A nanobody against a sigma 54 modulation/S30EA-like ribosomal protein

The site on this target, a sigma 54 modulation/S30EA-like ribosomal protein from Microbacteriaceae, posed a problem of mixed chemistry. Its strands and loops placed nonpolar side chains among lysines and acidic residues, so a binder had to cover greasy surface while leaving charges and backbone groups paired or solvated. All structures and binding effects described here were computed, and none was measured.

Target sequence: MQQLTYASKSIVTTDAVTEALLDLVTAIDRQEHSEAVTVPAFTDEGVLVEAKMTLDASSELVAVPVEVAVDDEAAMNEAVASAVEDIRSRIKNNRRTVARPVIEPDPEPYNYEEF

Starting nanobody: QVQLVESGGGLVQAGGSLRLSCAASGRTFSDYSMGWFRQAQGKEREFVATILWSRRLTYYTNSVKGRFTISRDDATNTVYLQMNSLKPEDTAIYYCAAGLKYSDISDWLRGGYDYWGQGTQVTVSS

Numbering runs sequentially along each chain and follows no antibody scheme. In the starting model, the binder's CDR2 and adjoining framework formed backbone hydrogen bonds with target Glu50, Lys52 and Thr54, while CDR3 reached the acidic loop at target Asp44 and Glu45. Each variant was built on and compared with the template, meaning the best design up to that point.

Variant 1. Under Tyr59Ser in CDR2 and Leu109Phe in CDR3, predicted affinity went down. Binder Tyr59 had covered target Ile11, Val49 and Ala51, while Leu109 only grazed target Thr43. The variant could not be placed reliably, so its contacts were unknown. Serine would probably leave that nonpolar patch uncovered, but the bulkier phenylalanine may also have contributed. Neither edit was kept.

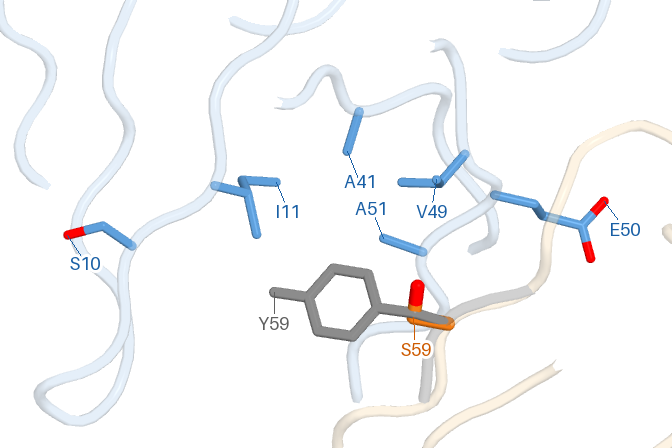
Tyr59Ser, laid onto the template's pose near target Ile11, Val49 and Ala51, with the old side chain gray, the new one orange and target residues blue. Throughout, dashed lines are the polar contacts of just the one model drawn; some don't hold up in repeat predictions, and the text doesn't count them.

Variant 2. The Thr58Glu edit in CDR2 was predicted to be beneficial. Threonine had made a backbone hydrogen bond with target Lys52; glutamate preserved it and also lay against that residue. An acid beside a lysine plausibly offered favorable electrostatics, although no salt bridge appeared. Elsewhere, binder Ser106 gained a hydrogen bond to target Asp44, and binder Trp53 eased away from target Lys9. This became the template.

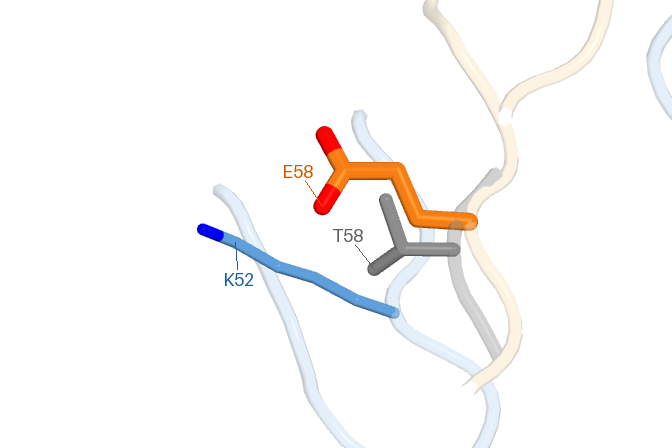
Thr58Glu beside target Lys52.

Variant 3. The computed outcome of Leu52Phe with Glu58Ala, both in CDR2, was a large loss of binding. Binder Leu52 had rested against target Lys9, and Glu58 against target Lys52. No dependable pose emerged. A rigid ring may have crowded the first lysine, or alanine may have given up useful contact and charge beside the second. The template stayed unchanged.

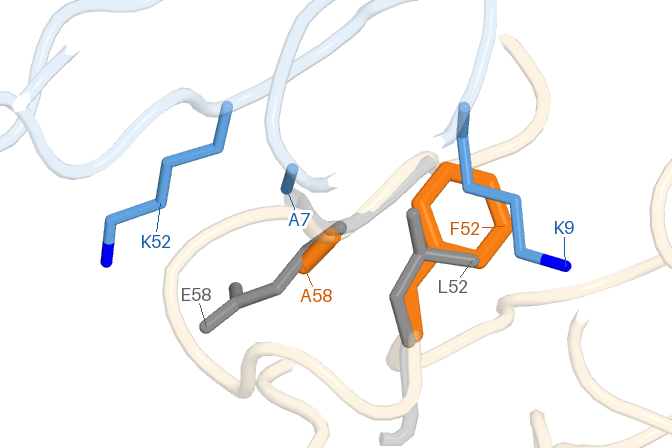
Leu52Phe and Glu58Ala, laid onto the template's pose, with target Ala7, Lys9 and Lys52.

Variant 4. The model indicated that Arg55Ala in CDR2 with Ser103Leu in CDR3 strengthened the interface. Binder Arg55 had only brushed target Thr54, and alanine made no lasting contact. Position 103 stayed in marginal contact with target Lys9. The gains lay elsewhere: binder Leu57 settled against target Lys9, Tyr59 against target Val49, and Lys65 formed a salt bridge with target Glu50, though Ser106 lost its added hydrogen bond. The benefit therefore seemed indirect and could not be assigned to either edit. Both were carried forward.

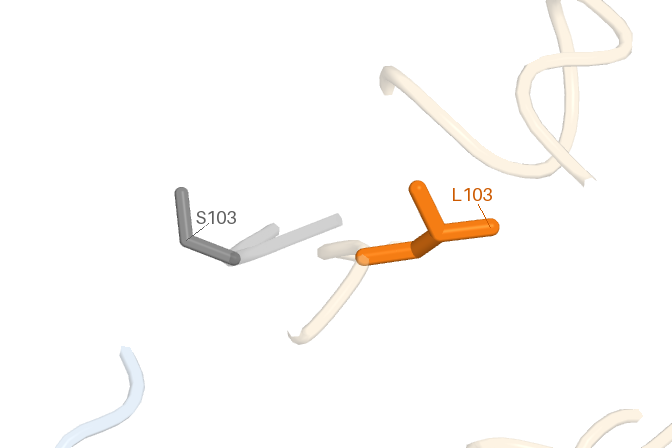
Ser103Leu, with the previous binder laid onto the new pose and no target residue close enough to draw.

Variant 5. With Trp53Tyr in CDR2 and Ile105Pro in CDR3, predicted affinity fell sharply. The aromatic at binder position 53 stayed peripheral to target Lys9. Ile105 had leaned on target Thr43, whereas proline only skimmed it and Ser10. Binder Leu109 gained contact with Thr43, but Arg56 lost its side-on contact with target Thr54, and the salt bridges from binder Lys65 to target Glu50 and binder Arg110 to target Asp44 disappeared. Proline's shorter reach and constrained backbone were plausible causes, though not isolated. Both edits were dropped.

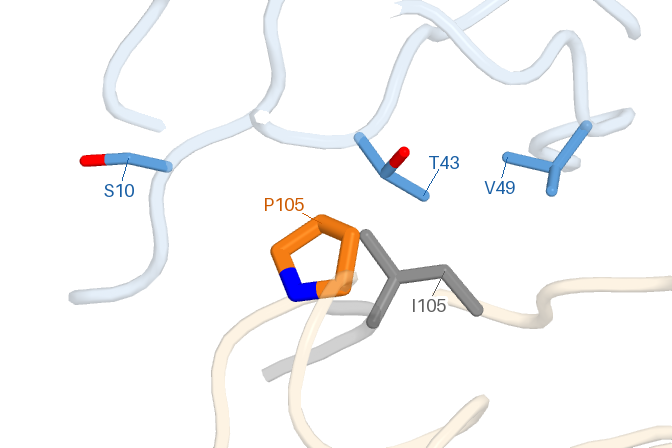
Ile105Pro with target Ser10, Thr43 and Val49.

Variant 6. Leu57Tyr in CDR2 with Ser106Asn in CDR3 was judged strongly detrimental in the modelling. Binder Leu57 had fitted against target Lys9 and Ile11, and Ser106 had hydrogen-bonded to the backbone of target Asp44. The variant's placement was too uncertain to show new contacts. Both replacements were larger, and either could have spoiled a close fit. Neither was retained.

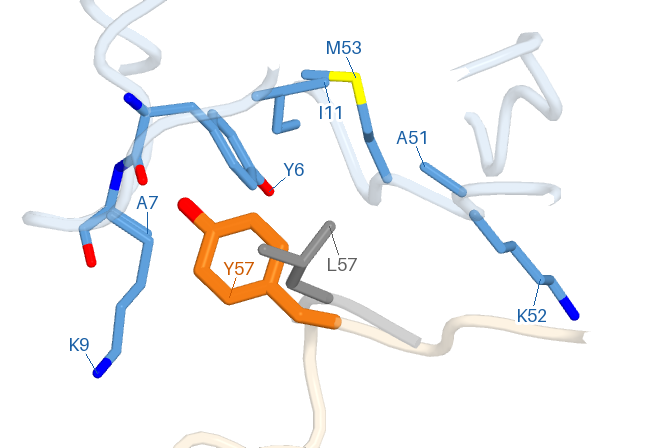
Leu57Tyr, laid onto the template's pose, among target residues including Tyr6, Lys9, Ile11 and Met53.

Variant 7. The predicted result of Glu58Arg in CDR2 with Tyr102Thr in CDR3 was much weaker binding. Binder Glu58 had lain along target Lys52, and Tyr102 had made a backbone hydrogen bond to target Lys9. No trustworthy complex was obtained. Arginine would put like charges together at Lys52, while threonine might have reshaped CDR3. The pair was discarded.

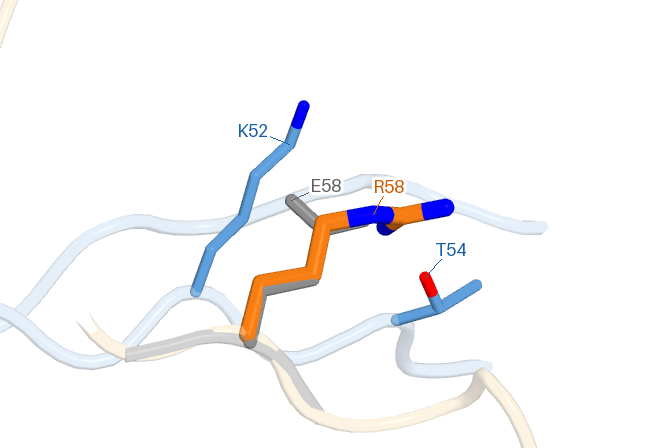
Glu58Arg, laid onto the template's pose, near target Lys52 and Thr54.

Variant 8. The model had Asp104Pro, in CDR3, greatly weakening the interface. Neither residue held a steady contact with the target, yet the salt bridges from binder Lys65 to target Glu50 and binder Arg110 to target Asp44 were lost. Proline removes a backbone hydrogen-bond donor and restricts the chain, so it probably disturbed the loop, as might the loss of aspartate itself. The template kept Asp104.

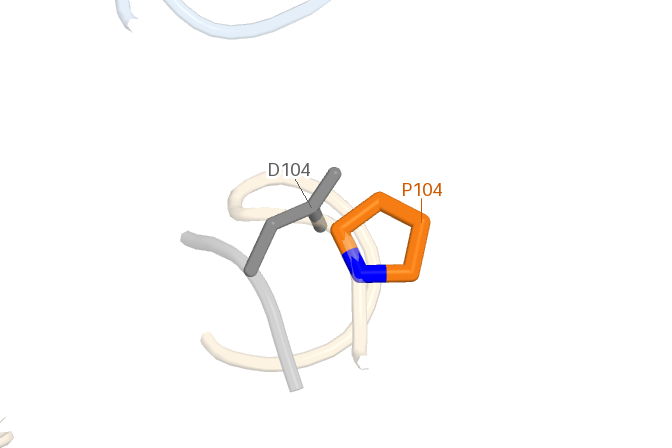
Asp104Pro, with no target residue close enough to draw.

Variant 9. Under Leu52His and Leu57Arg, both in CDR2, expected affinity dropped steeply. Both binder leucines had contacted target Lys9, and Leu57 also met target Ile11. The variant found no well-defined pose. Polar replacements seemed ill suited to the lysine's hydrocarbon stem and the isoleucine, and arginine added possible repulsion, but the two effects were not separated. Both leucines stayed.

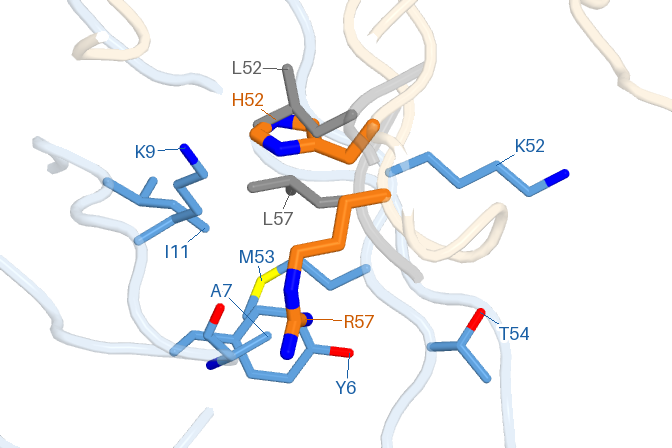
Leu52His and Leu57Arg, laid onto the template's pose, with target residues including Tyr6, Lys9, Ile11 and Met53.

Variant 10. The CDR3 pair Tyr102Thr and Ser106Arg received a strongly detrimental prediction. The original residues had supplied hydrogen bonds to target Lys9 and Asp44, respectively, and the variant's binding mode was unresolved. Arginine might seem suited to an acidic loop, but serine had bonded to its backbone, where a long side chain may not fit. Tyr102Thr, shared with variant 7, could equally have been responsible. Neither was adopted.

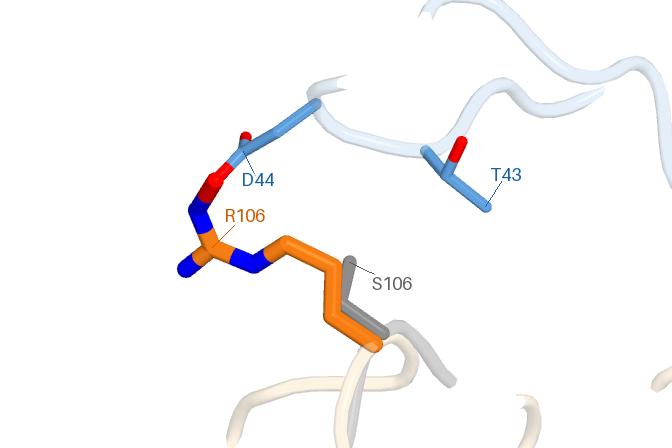
Ser106Arg beside target Thr43 and Asp44.

Variant 11. The modelled outcome of Glu58Leu in CDR2 with Leu103Val in CDR3 was a major loss of binding. Binder Leu58 kept both the backbone bond and the contact with target Lys52, and Val103 remained marginal at target Lys9. Binder Tyr59 lost target Val49, while Tyr102 gained contact with target Lys9 and Leu109 with target Thr43. These shifts hardly explained so large a drop; losing the negative charge beside Lys52 was one possibility. The template stood.

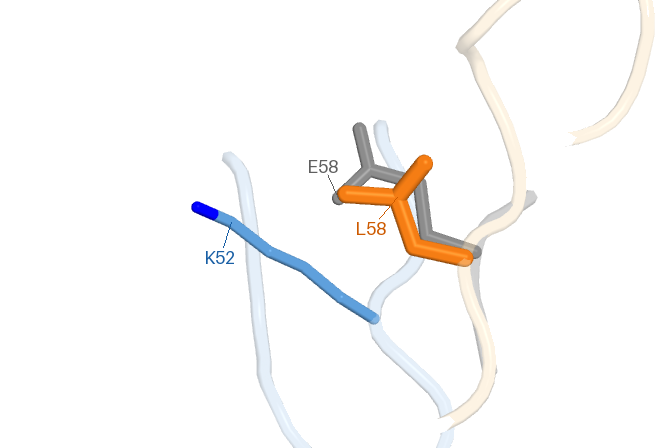
Glu58Leu next to target Lys52.

Variant 12. According to the model, Leu52Met in CDR2 strengthened the interface. Methionine touched target Lys9 more lightly than leucine had, and the salt bridge from binder Lys65 to target Glu50 vanished, so contacts did not explain the gain. A flexible, unbranched chain may simply have been easier to accommodate. Met52 entered the template.

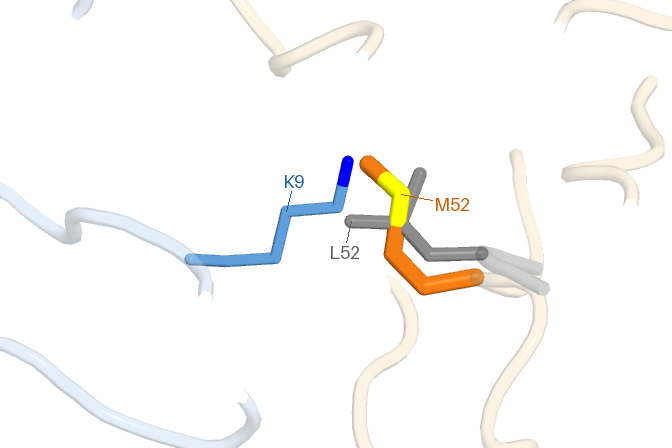
Leu52Met beside target Lys9.

Variant 13. Under Leu57Ala in CDR2, computed affinity went down severely. Leucine had bridged target Lys9, Ile11 and Met53, and with alanine no credible pose remained. A methyl group presumably could not fill that space. Together with the tyrosine and arginine variants, this suggested a need for a medium-sized aliphatic side chain. Leu57 was retained.

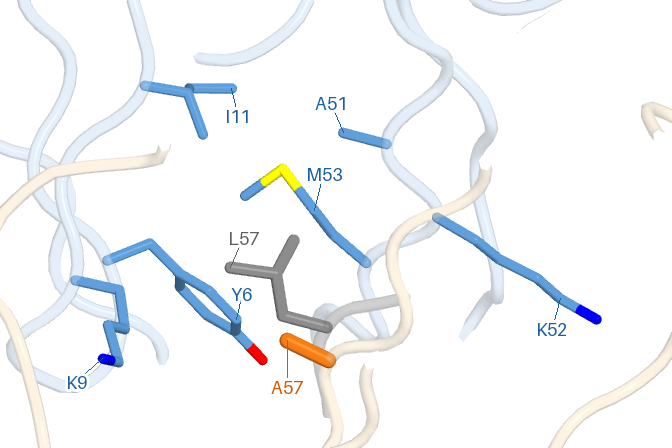
Leu57Ala with surrounding target residues, including Lys9, Ile11 and Met53.

Variant 14. The predicted verdict on Trp53His in CDR2 was beneficial. Tryptophan had only grazed target Ser8 and Lys9, and histidine made no persistent contact, while binder Ile105 gained contact with target Val49. Removing a bulky, little-used ring may have let the binder seat better, although tyrosine here had not rescued variant 5. This became the template.

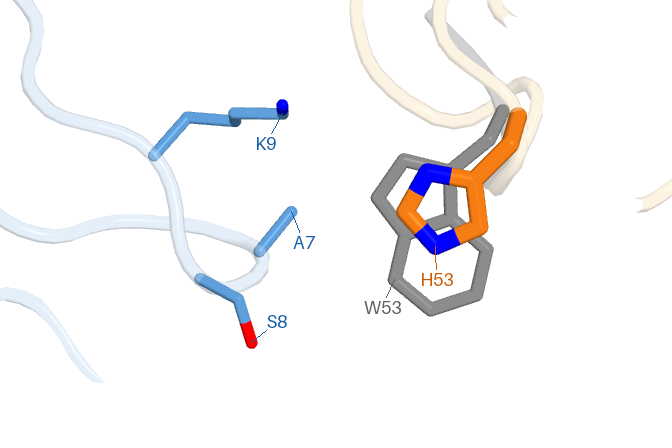
Trp53His near target Ala7, Ser8 and Lys9.

Variant 15. The predicted outcome of Ile105Ala in CDR3 was a large loss of binding. Isoleucine had covered target Thr43 and Val49; alanine held neither. Binder Tyr59 also lost target Val49, and Leu109 lost target Val47. New contacts from binder Arg56 to target Thr54, Tyr59 to target Ile11 and Arg110 to target Glu45 did not compensate. Ile105 appeared to support a shared nonpolar cluster, and it was kept.

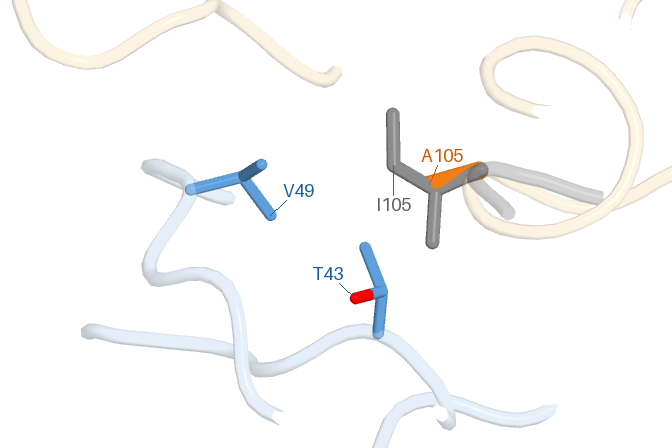
Ile105Ala with target Thr43 and Val49.

The best design was variant 14, carrying Leu52Met, Trp53His, Arg55Ala, Thr58Glu and Ser103Leu. It was predicted to bind far better than the starting nanobody, with a confidently modelled interface.

Final sequence: QVQLVESGGGLVQAGGSLRLSCAASGRTFSDYSMGWFRQAQGKEREFVATIMHSARLEYYTNSVKGRFTISRDDATNTVYLQMNSLKPEDTAIYYCAAGLKYLDISDWLRGGYDYWGQGTQVTVSS

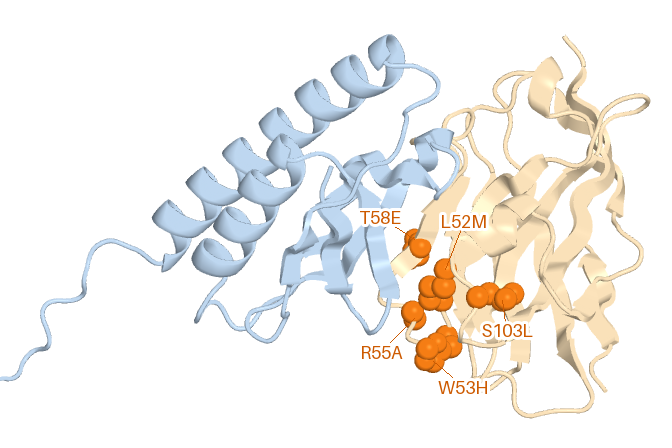
The final complex, with the target pale blue, the binder pale orange and side chains that differ from the start as orange spheres.

The predictions favored a binder that paired with the target's strand and covered the nonpolar surface beside it. In the final model, binder Arg56, Glu58 and Tyr60 made backbone bonds to target Thr54, Lys52 and Glu50. The clearest side-chain preferences were for aliphatic bulk: Leu57 against target Lys9 and Ile11, and Ile105 against target Thr43 and Val49. Binder Tyr59 and Leu109 extended that cover, though they were only tested together. An acid was favored at binder position 58, with flexible methionine at 52 and the smaller histidine at 53. Small, polar Ser106 met the backbone of target Asp44, and binder Arg56 and Arg110 paired with target Asp56 and Asp44, respectively.

The predictions argued against shrinking binder Leu57 or Ile105 and against proline at 104. Less certainly, because the edits came in pairs, they disfavored larger residues at 57 or 106, rings at 52, serine at 59, threonine at 102, proline at 105 and loss of the acid at 58.